Substitutions in a minibinder directed at a VapC family toxin

The surface covered by the binder was formed mainly by target helices, together with nearby loops and a short stretch of strand, and it mixed aliphatic side chains with charged and polar ones. The target was a VapC family toxin of a type II toxin-antitoxin system from a Kiritimatiellia bacterium, and the binder was an 89-residue miniprotein. All structures, and all judgments of whether binding rose, fell or held, came from computation rather than experiment.

Target sequence: MIAVLDASVAVEILLQRKHADLLGARVIDAEWVLVPSVYTSELCNVFWKYHMHSRQTMTREICEHLIAKGMALPDTVADDRELYREAFAMACACTSTVYDMMYLVLARRNSAHLLTMDRKLRKIASTHDVQVMQD

Starting binder sequence: MESDESEKLREALEEFLKEARKKADDDDDDDDDKKPRKSRVTRLVIIMEIAKDNFELASAESGGSDSDDVVDAVEPRLEFYFFPFFNDR

Computed backbone of the complex, before any changes:
Amino acid sequence: MIAVLDASVAVEILLQRKHADLLGARVIDAEWVLVPSVYTSELCNVFWKYHMHSRQTMTREICEHLIAKGMALPDTVADDRELYREAFAMACACTSTVYDMMYLVLARRNSAHLLTMDRKLRKIASTHDVQVMQD
Amino acid sequence: MESDESEKLREALEEFLKEARKKADDDDDDDDDKKPRKSRVTRLVIIMEIAKDNFELASAESGGSDSDDVVDAVEPRLEFYFFPFFNDR
């Protein structure tokens, strides 16, 4: 299968949280892992917040290492300049963010499964012929 | 440095990852320096290394002067990063 990886899933895996084993298995099974360009910024911003919350334990060096591992998960970073028109239209139609629609549009164009921790995004994806994580 | 079993587990994981990396490198259907799609073995190595690194981080934290502050800092709260993530999404 082809997978589109949301930053929330990457963080779940990187921090070995509750669903890390299941999500890791889905990534291992994927033939091709895609992300939109916004993934990079979101990943960095998540770990920047962890660093600012706890500088002594989530040090800059630890966060940089985790970000680098998160950047190793995808095969391809799709150019948001190829996605933005459709993503904007979808965001308007679904009352959702453009950021979330970048992931959905990328997944739909590639007949990919969308891996996300966001229940609202999974519901929208299901109504638009995009396969998601099991319930 | 806890027990013999903990050290043996870490060594076994390192041996496994070393062998898995050899298999990933011996592949296969890549004809470029840059692989456009990773093999399943390569993905397994990446995922297992993430788990290994996290295990080593948790062990170092709890080994010495662990406190509630340290556990809270390493164990990210969903509430903390979900709120900034989803405010305008």

Each design was made from, and compared with, the best sequence found up to that point, called the template. Substitutions always refer to the binder.

1. Arg37Tyr/Arg40Glu/Ile47Met/Glu49Gln altered four positions in the binder's second helix. The starting sequence could not be placed reliably on the target, so the original residues had no assignable partners. Predicted affinity decreased, and the design was set aside. Its placement was equally uncertain, leaving no contacts to explain the loss.

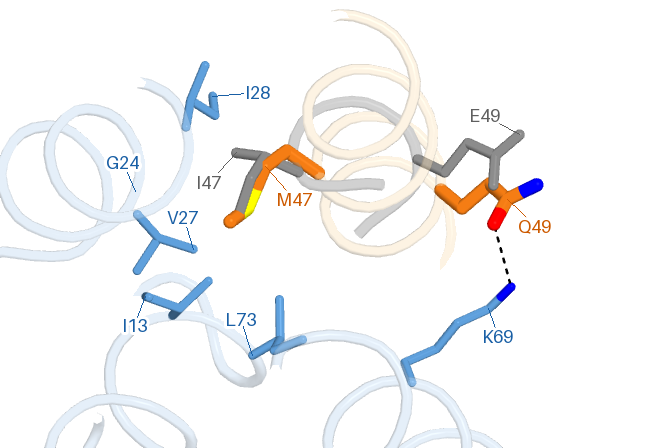
Ile47Met and Glu49Gln near target Ile13, Val27, Ile28, Lys69 and Leu73, with old side chains in gray, new ones in orange and target residues in blue. Here and below, any dashes link polar atoms that lie close in one sampled model; some don't hold up in repeat predictions, and the text doesn't count them.

2. Arg37Ser/Ile47Trp put a small polar residue and a large aromatic one into the same helix, at positions still without known partners. The design scored below the template. No dependable binding geometry emerged, and the effects of the two substitutions could not be separated.

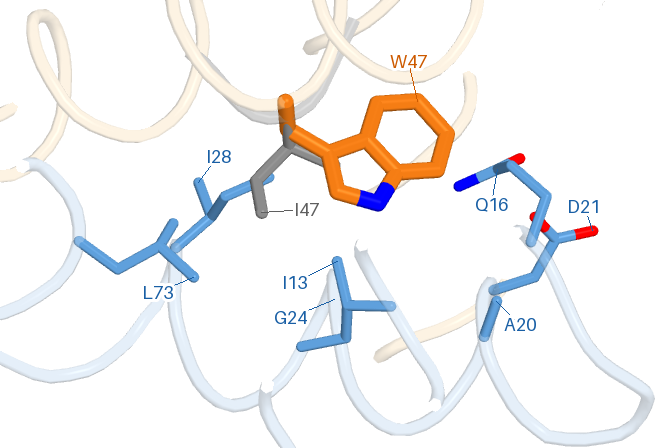
Ile47Trp with target Ile13, Gly24, Ile28 and Leu73 among the surrounding residues.

3. Asn54Ser/Tyr81Ile changed one residue each in the second and third helices, neither with defined contacts in the template. Computed binding was about the same, and the starting sequence was retained. This design could nevertheless be positioned on the target, with Ser54 against target Gln16 and Ile81 making no persistent contact.

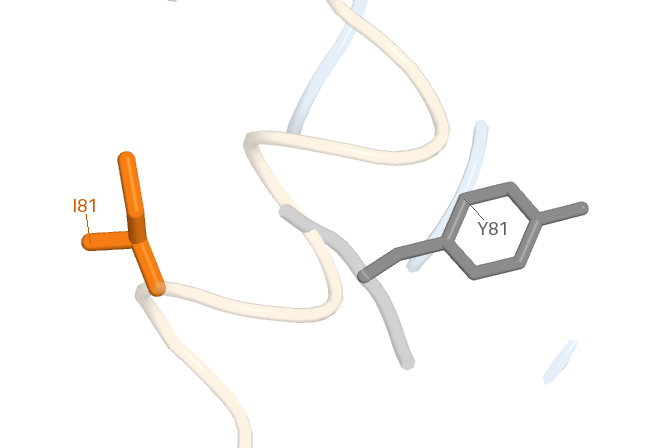
Tyr81Ile, with the old binder overlaid on the new pose and no target residue near enough to be drawn.

4. Arg37His alone replaced a long, positively charged side chain, whose partners were still unknown, with a shorter and mostly neutral ring. Computed binding went down. The binder's position remained unresolved, so no contact accounted for the result, but the single substitution showed that arginine was preferred to histidine in this background.

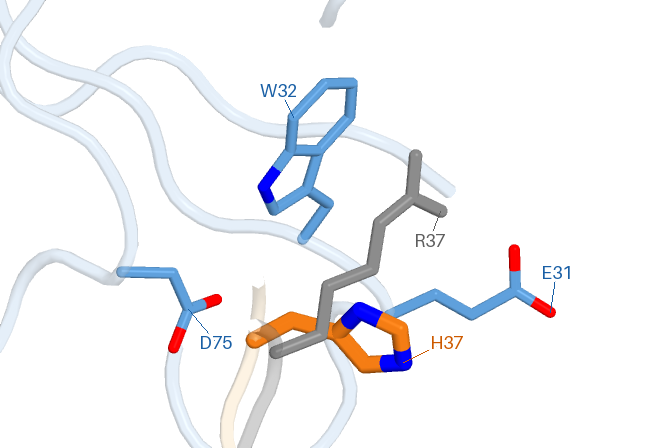
Arg37His beside target Glu31, Trp32 and Asp75.

5. Ala51Ile/Leu57Met changed two nonpolar residues of the second helix, again with no established contacts. Predicted affinity increased, and this design became the template. It had a defined placement, in which Ile51 rested against target Gln16 and Met57 against target Ile62. The larger isoleucine and the flexible methionine may have helped to seat the helix at two separate points, although neither was tested alone.

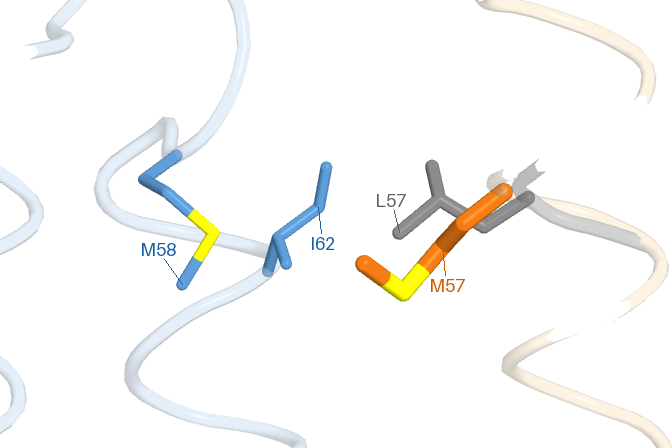
Leu57Met next to target Met58 and Ile62.

6. Asn54Gln/Glu61Lys lengthened one side chain and reversed the charge of another. Asn54 had hydrogen-bonded to the backbone of target Leu14 and lain against target Gln16, whereas Glu61 had only grazed target Thr57. The design scored about level with the template and was not adopted. Gln54 preserved both interactions and also reached target Leu15, while Lys61 remained marginal. Elsewhere, binder Ile50 met target Gln16 and binder Tyr81 met target Asp21. Either amide could apparently supply the backbone hydrogen bond, and the added contacts brought no evident net benefit.

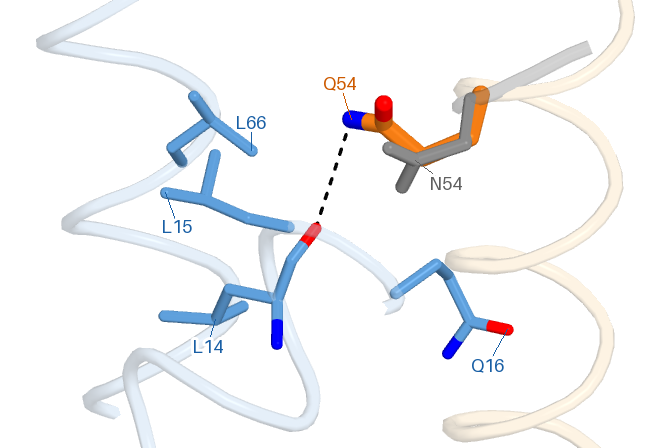
Asn54Gln among target Leu14, Leu15, Gln16 and Leu66.

7. Arg77Lys exchanged one basic residue for another in the third helix. Arg77 had formed a hydrogen bond with target Gln16 and had both leaned on and formed a salt bridge with target Asp21. Computed binding went up, and the substitution was carried forward. Lys77 kept the hydrogen bond and the salt bridge with less close packing against Asp21, and binder Tyr81 gained a hydrogen bond to the Asp21 backbone. The slimmer lysine may have let the helix settle more favorably while still supplying the positive charge.

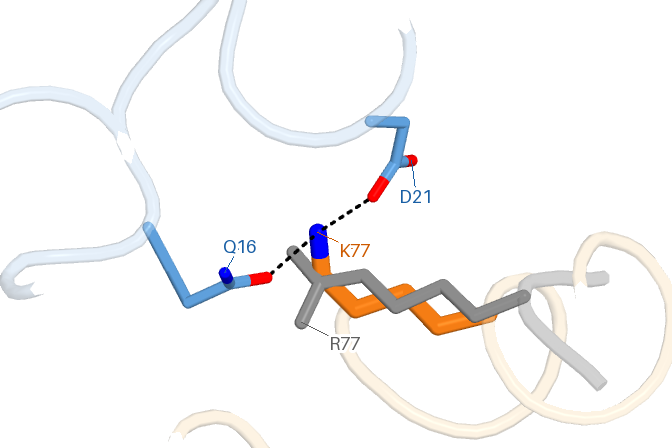
Arg77Lys with target Gln16 and Asp21.

8. Arg37Met/Glu49Lys replaced an arginine that lay against target Trp32 and a glutamate that formed a salt bridge with target Lys69. Predicted affinity decreased sharply, and the template stood. Met37 had no lasting contact, and Lys49 only brushed Lys69. Binder Lys38 also lost its hydrogen bonds to target Ala72, Pro74 and Asp75, although binder Lys35 reached Trp32 and binder Arg43 reached target Val27. Turning an ion pair into two neighboring positive charges was a plausible cause. However, every earlier replacement of Arg37 had also accompanied a decline, so both substitutions may have contributed.

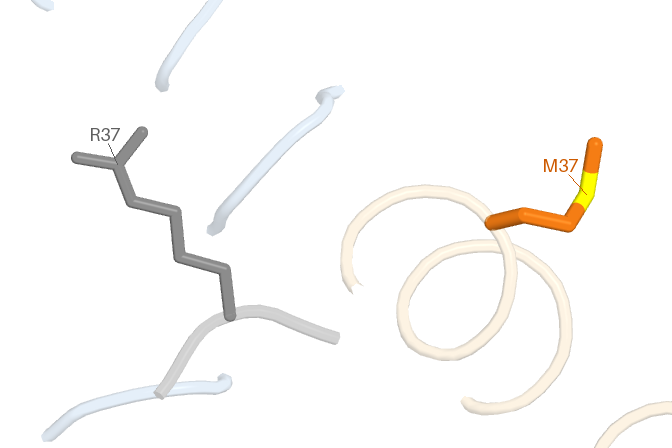
Arg37Met, with the old binder overlaid on the new pose and no target residue within drawing range.

9. Pro36Asn/Arg43Trp altered the early part of the second helix. Pro36 had made only glancing contact with target Asp75. Arg43 had touched target Ile28 and Val33, hydrogen-bonded to the backbone of target Ala30 and formed a salt bridge with Asp75. The design scored far below the template and could no longer be positioned reliably. Tryptophan is rigid and uncharged and could not reproduce that set of interactions, which made loss of Arg43 the likelier cause, though the proline substitution could not be excluded.

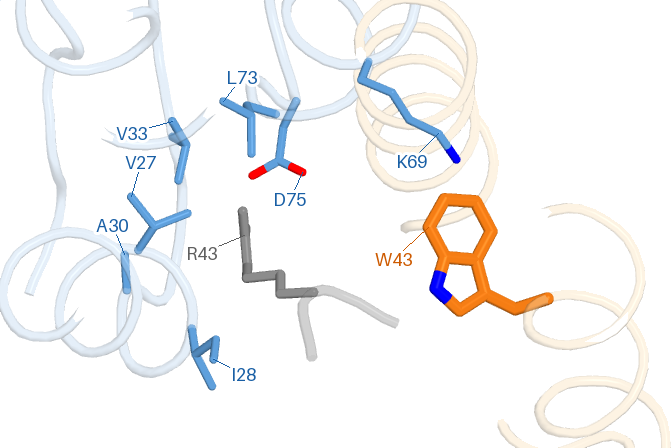
Arg43Trp, with the variant overlaid on the earlier design's pose, near target Val27, Ile28, Ala30, Val33 and Asp75.

10. Ser39Arg/Ile46Thr/Asp53Ile/Glu61Gln spanned much of the second helix. Ser39 had no regular partner, Ile46 touched target Ala72, Asp53 lay against and hydrogen-bonded to target His65, and Glu61 skimmed target Thr57. Computed binding went up, and all four substitutions entered the template. Arg39 hydrogen-bonded to the backbone of target Glu31 and lay against target Trp32 and Asp75. Thr46 contacted target Lys69, Ala72 and Leu73, Ile53 contacted target Leu66 and Lys69, and Gln61 settled against Thr57.

Elsewhere, binder Arg40 reached target Asp29 and binder Arg43 gained packing and a backbone hydrogen bond with target Val27. Binder Arg37 left Trp32, and binder Lys38 lost its hydrogen bonds to target Ala72 and Pro74. Arginine plausibly suited a patch with an aromatic ring and acidic neighbors, and isoleucine the hydrocarbon of Leu66 and the Lys69 stem, but no single substitution could be credited.

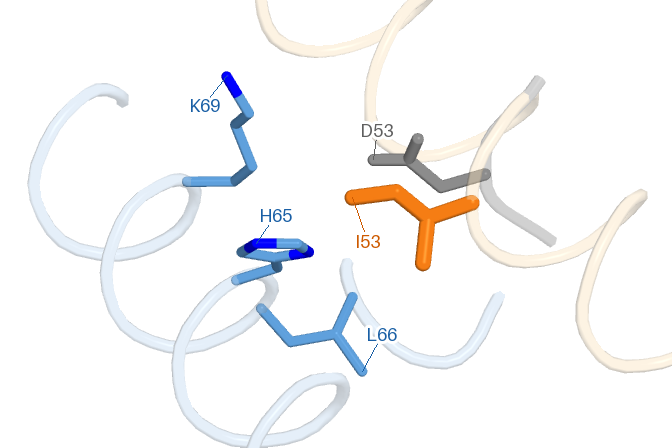
Asp53Ile facing target His65, Leu66 and Lys69.

11. Leu44Trp enlarged a residue that rested on target Ile28. Predicted affinity decreased, so leucine was retained. Trp44 still touched Ile28, but binder Arg43 no longer packed against that residue. Binder Lys77 gained contact with target Gln16, and binder Tyr81 a hydrogen bond to the backbone of target Ala20. The bulky indole probably disturbed the fit of its neighbors around Ile28 without finding a new partner of its own.

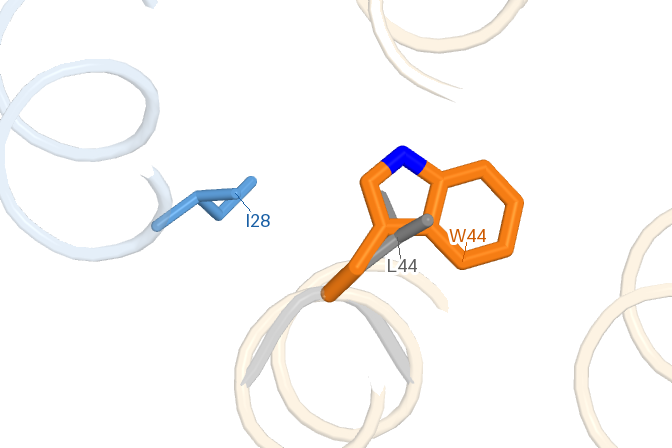
Leu44Trp beside target Ile28.

12. Ile47Val/Pro84Leu shortened a side chain that touched target Gly24, Ile28 and Leu73 and replaced a third-helix proline with no consistent target contact. This design scored above the template and succeeded it. Val47 kept only the Ile28 contact, while Leu84 reached target Ala25. Leucine added nonpolar contact and, unlike proline, could donate a backbone hydrogen bond within its helix. Valine may also have eased a tight fit, consistent with the declines of designs carrying methionine or tryptophan there, but position 47 was never varied alone.

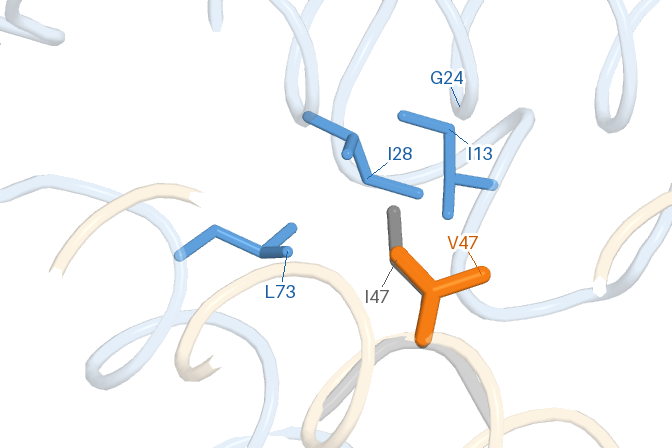
Ile47Val near target Ile13, Gly24, Ile28 and Leu73.

13. Arg40Gln/Leu44Gly changed two residues that both lay against target Ile28. Computed binding went down steeply, and the design was discarded. Gln40 kept that contact, touched target Asp29 and hydrogen-bonded to its backbone, and binder Pro36 reached target Glu31. Gly44, however, scarcely met Ile28. Glycine removed nonpolar cover and tends to destabilize helices, making it the likelier cause, although loss of the positive charge at position 40 may also have mattered.

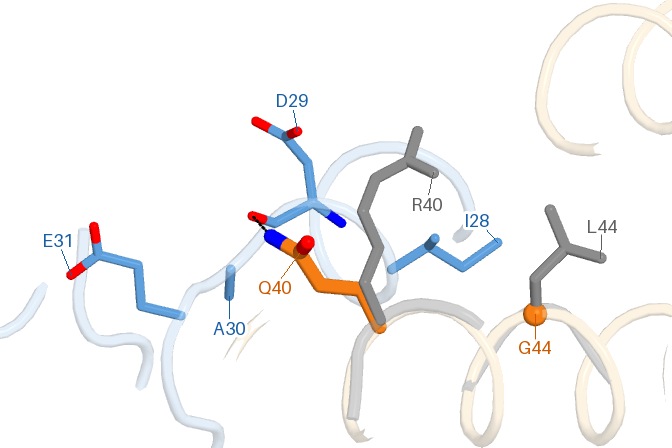
Arg40Gln and Leu44Gly with target Ile28, Asp29, Ala30 and Glu31.

14. Arg40Lys alone replaced the arginine resting on target Ile28 while preserving its charge. Predicted affinity was essentially unchanged, and the template kept its arginine. Lys40 left Ile28 for target Asp29 and Glu31, hydrogen-bonding to the backbone of the first and forming a salt bridge with the second. The polar gains apparently balanced the lost packing.

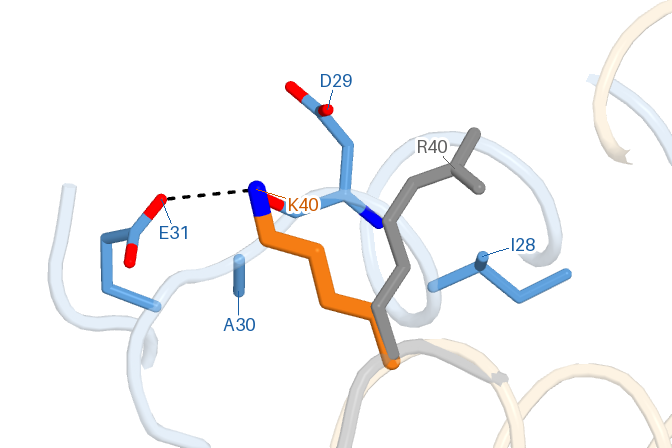
Arg40Lys alongside target Ile28, Asp29, Ala30 and Glu31.

15. Arg10Leu/Pro36Ile introduced aliphatic residues in the first and second helices, where neither original residue had a sustained target contact. The design scored below the template and was not kept. Leu10 stayed clear of the target, Ile36 touched target Glu31, and binder Arg40 gained a hydrogen bond to the backbone of target Asp29. These contacts did not explain the decline, which may have arisen within the binder itself.

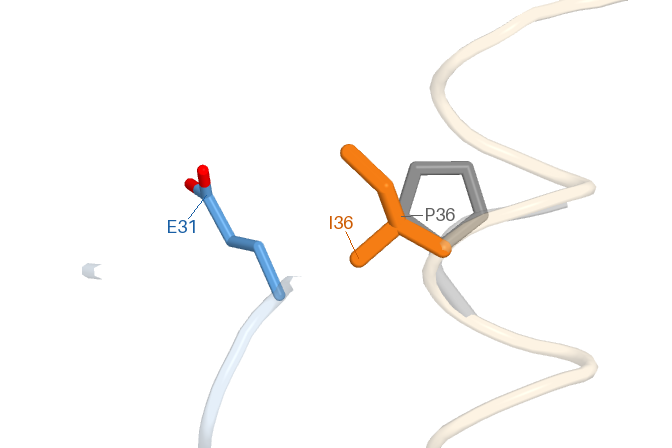
Pro36Ile next to target Glu31.

16. Arg40Glu/Arg43Tyr replaced two arginines of the second helix. Arg40 had rested on target Ile28. Arg43 had hydrogen-bonded to the backbones of target Val27, Ile28 and Ala30, lain against Val27, Ile28 and Val33, and formed a salt bridge with target Asp75. Predicted affinity decreased by a large margin. Glu40 kept the Ile28 contact but brought its negative charge close to target Asp29. Tyr43 touched Val27, Ile28 and Asp75 and hydrogen-bonded to Asp75, but made none of the backbone bonds. Binder Arg39 formed a salt bridge with Asp75, while binder Thr46 lost target Lys69 and Ala72. Charge repulsion and loss of the Arg43 network probably both contributed.

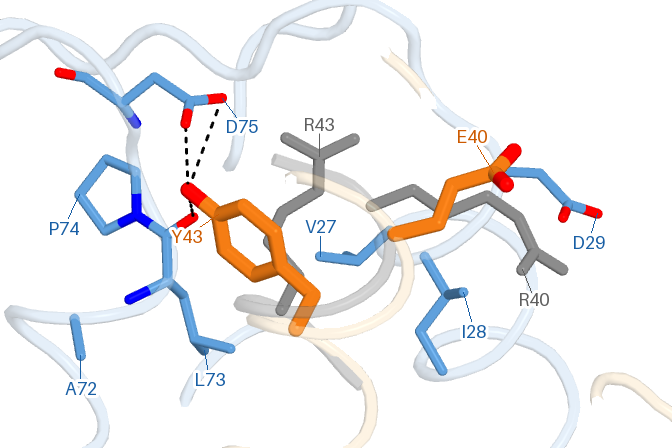
Arg43Tyr and Arg40Glu near target Val27, Ile28, Asp29 and Asp75.

The best sequence overall was design 12, which carried Ser39Arg/Ile46Thr/Ile47Val/Ala51Ile/Asp53Ile/Leu57Met/Glu61Gln/Arg77Lys/Pro84Leu. Its computed binding was far above that of the starting sequence, and its interface was modelled with confidence.

Final binder sequence: MESDESEKLREALEEFLKEARKKADDDDDDDDDKKPRKRRVTRLVTVMEIIKINFEMASAQSGGSDSDDVVDAVEPKLEFYFFLFFNDR

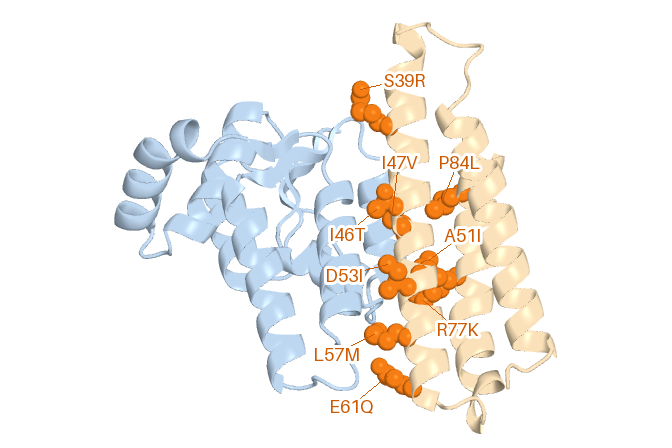
The whole final complex, with the target in pale blue, the binder in pale orange and side chains that differ from the start as orange spheres.

Taken together, the predictions favored a long second helix with basic residues at its beginning and a largely nonpolar face thereafter. Binder Arg43 appeared central, linking the target backbone at Val27, Ile28 and Ala30 to Asp75. Beside it, binder Arg39 covered target Trp32, and position 40 accepted arginine or lysine. Target Ile28 was best served by moderate aliphatic residues, Leu44 and Val47. Further along, binder Thr46, Ile50 and Ile53 gathered around target Lys69, which paired with binder Glu49. Binder Ile51 and Met57 met target Gln16 and Ile62, and either amide at position 54 reached the backbone of target Leu14. On the third helix, the predictions favored Lys77 opposite target Gln16 and Asp21, with binder Phe80, Tyr81 and Leu84 covering the region of target Asp21, Ala25 and Ile28.

The predictions disfavored tryptophan at position 44 and, in the starting background, histidine at 37. On the weaker evidence of combined substitutions, they also argued against aromatic residues at 43, glycine at 44, larger side chains at 47, a positive charge at 49 and a negative charge at 40. Binder Asp88 remained close to the like charge of target Asp29 and was never varied.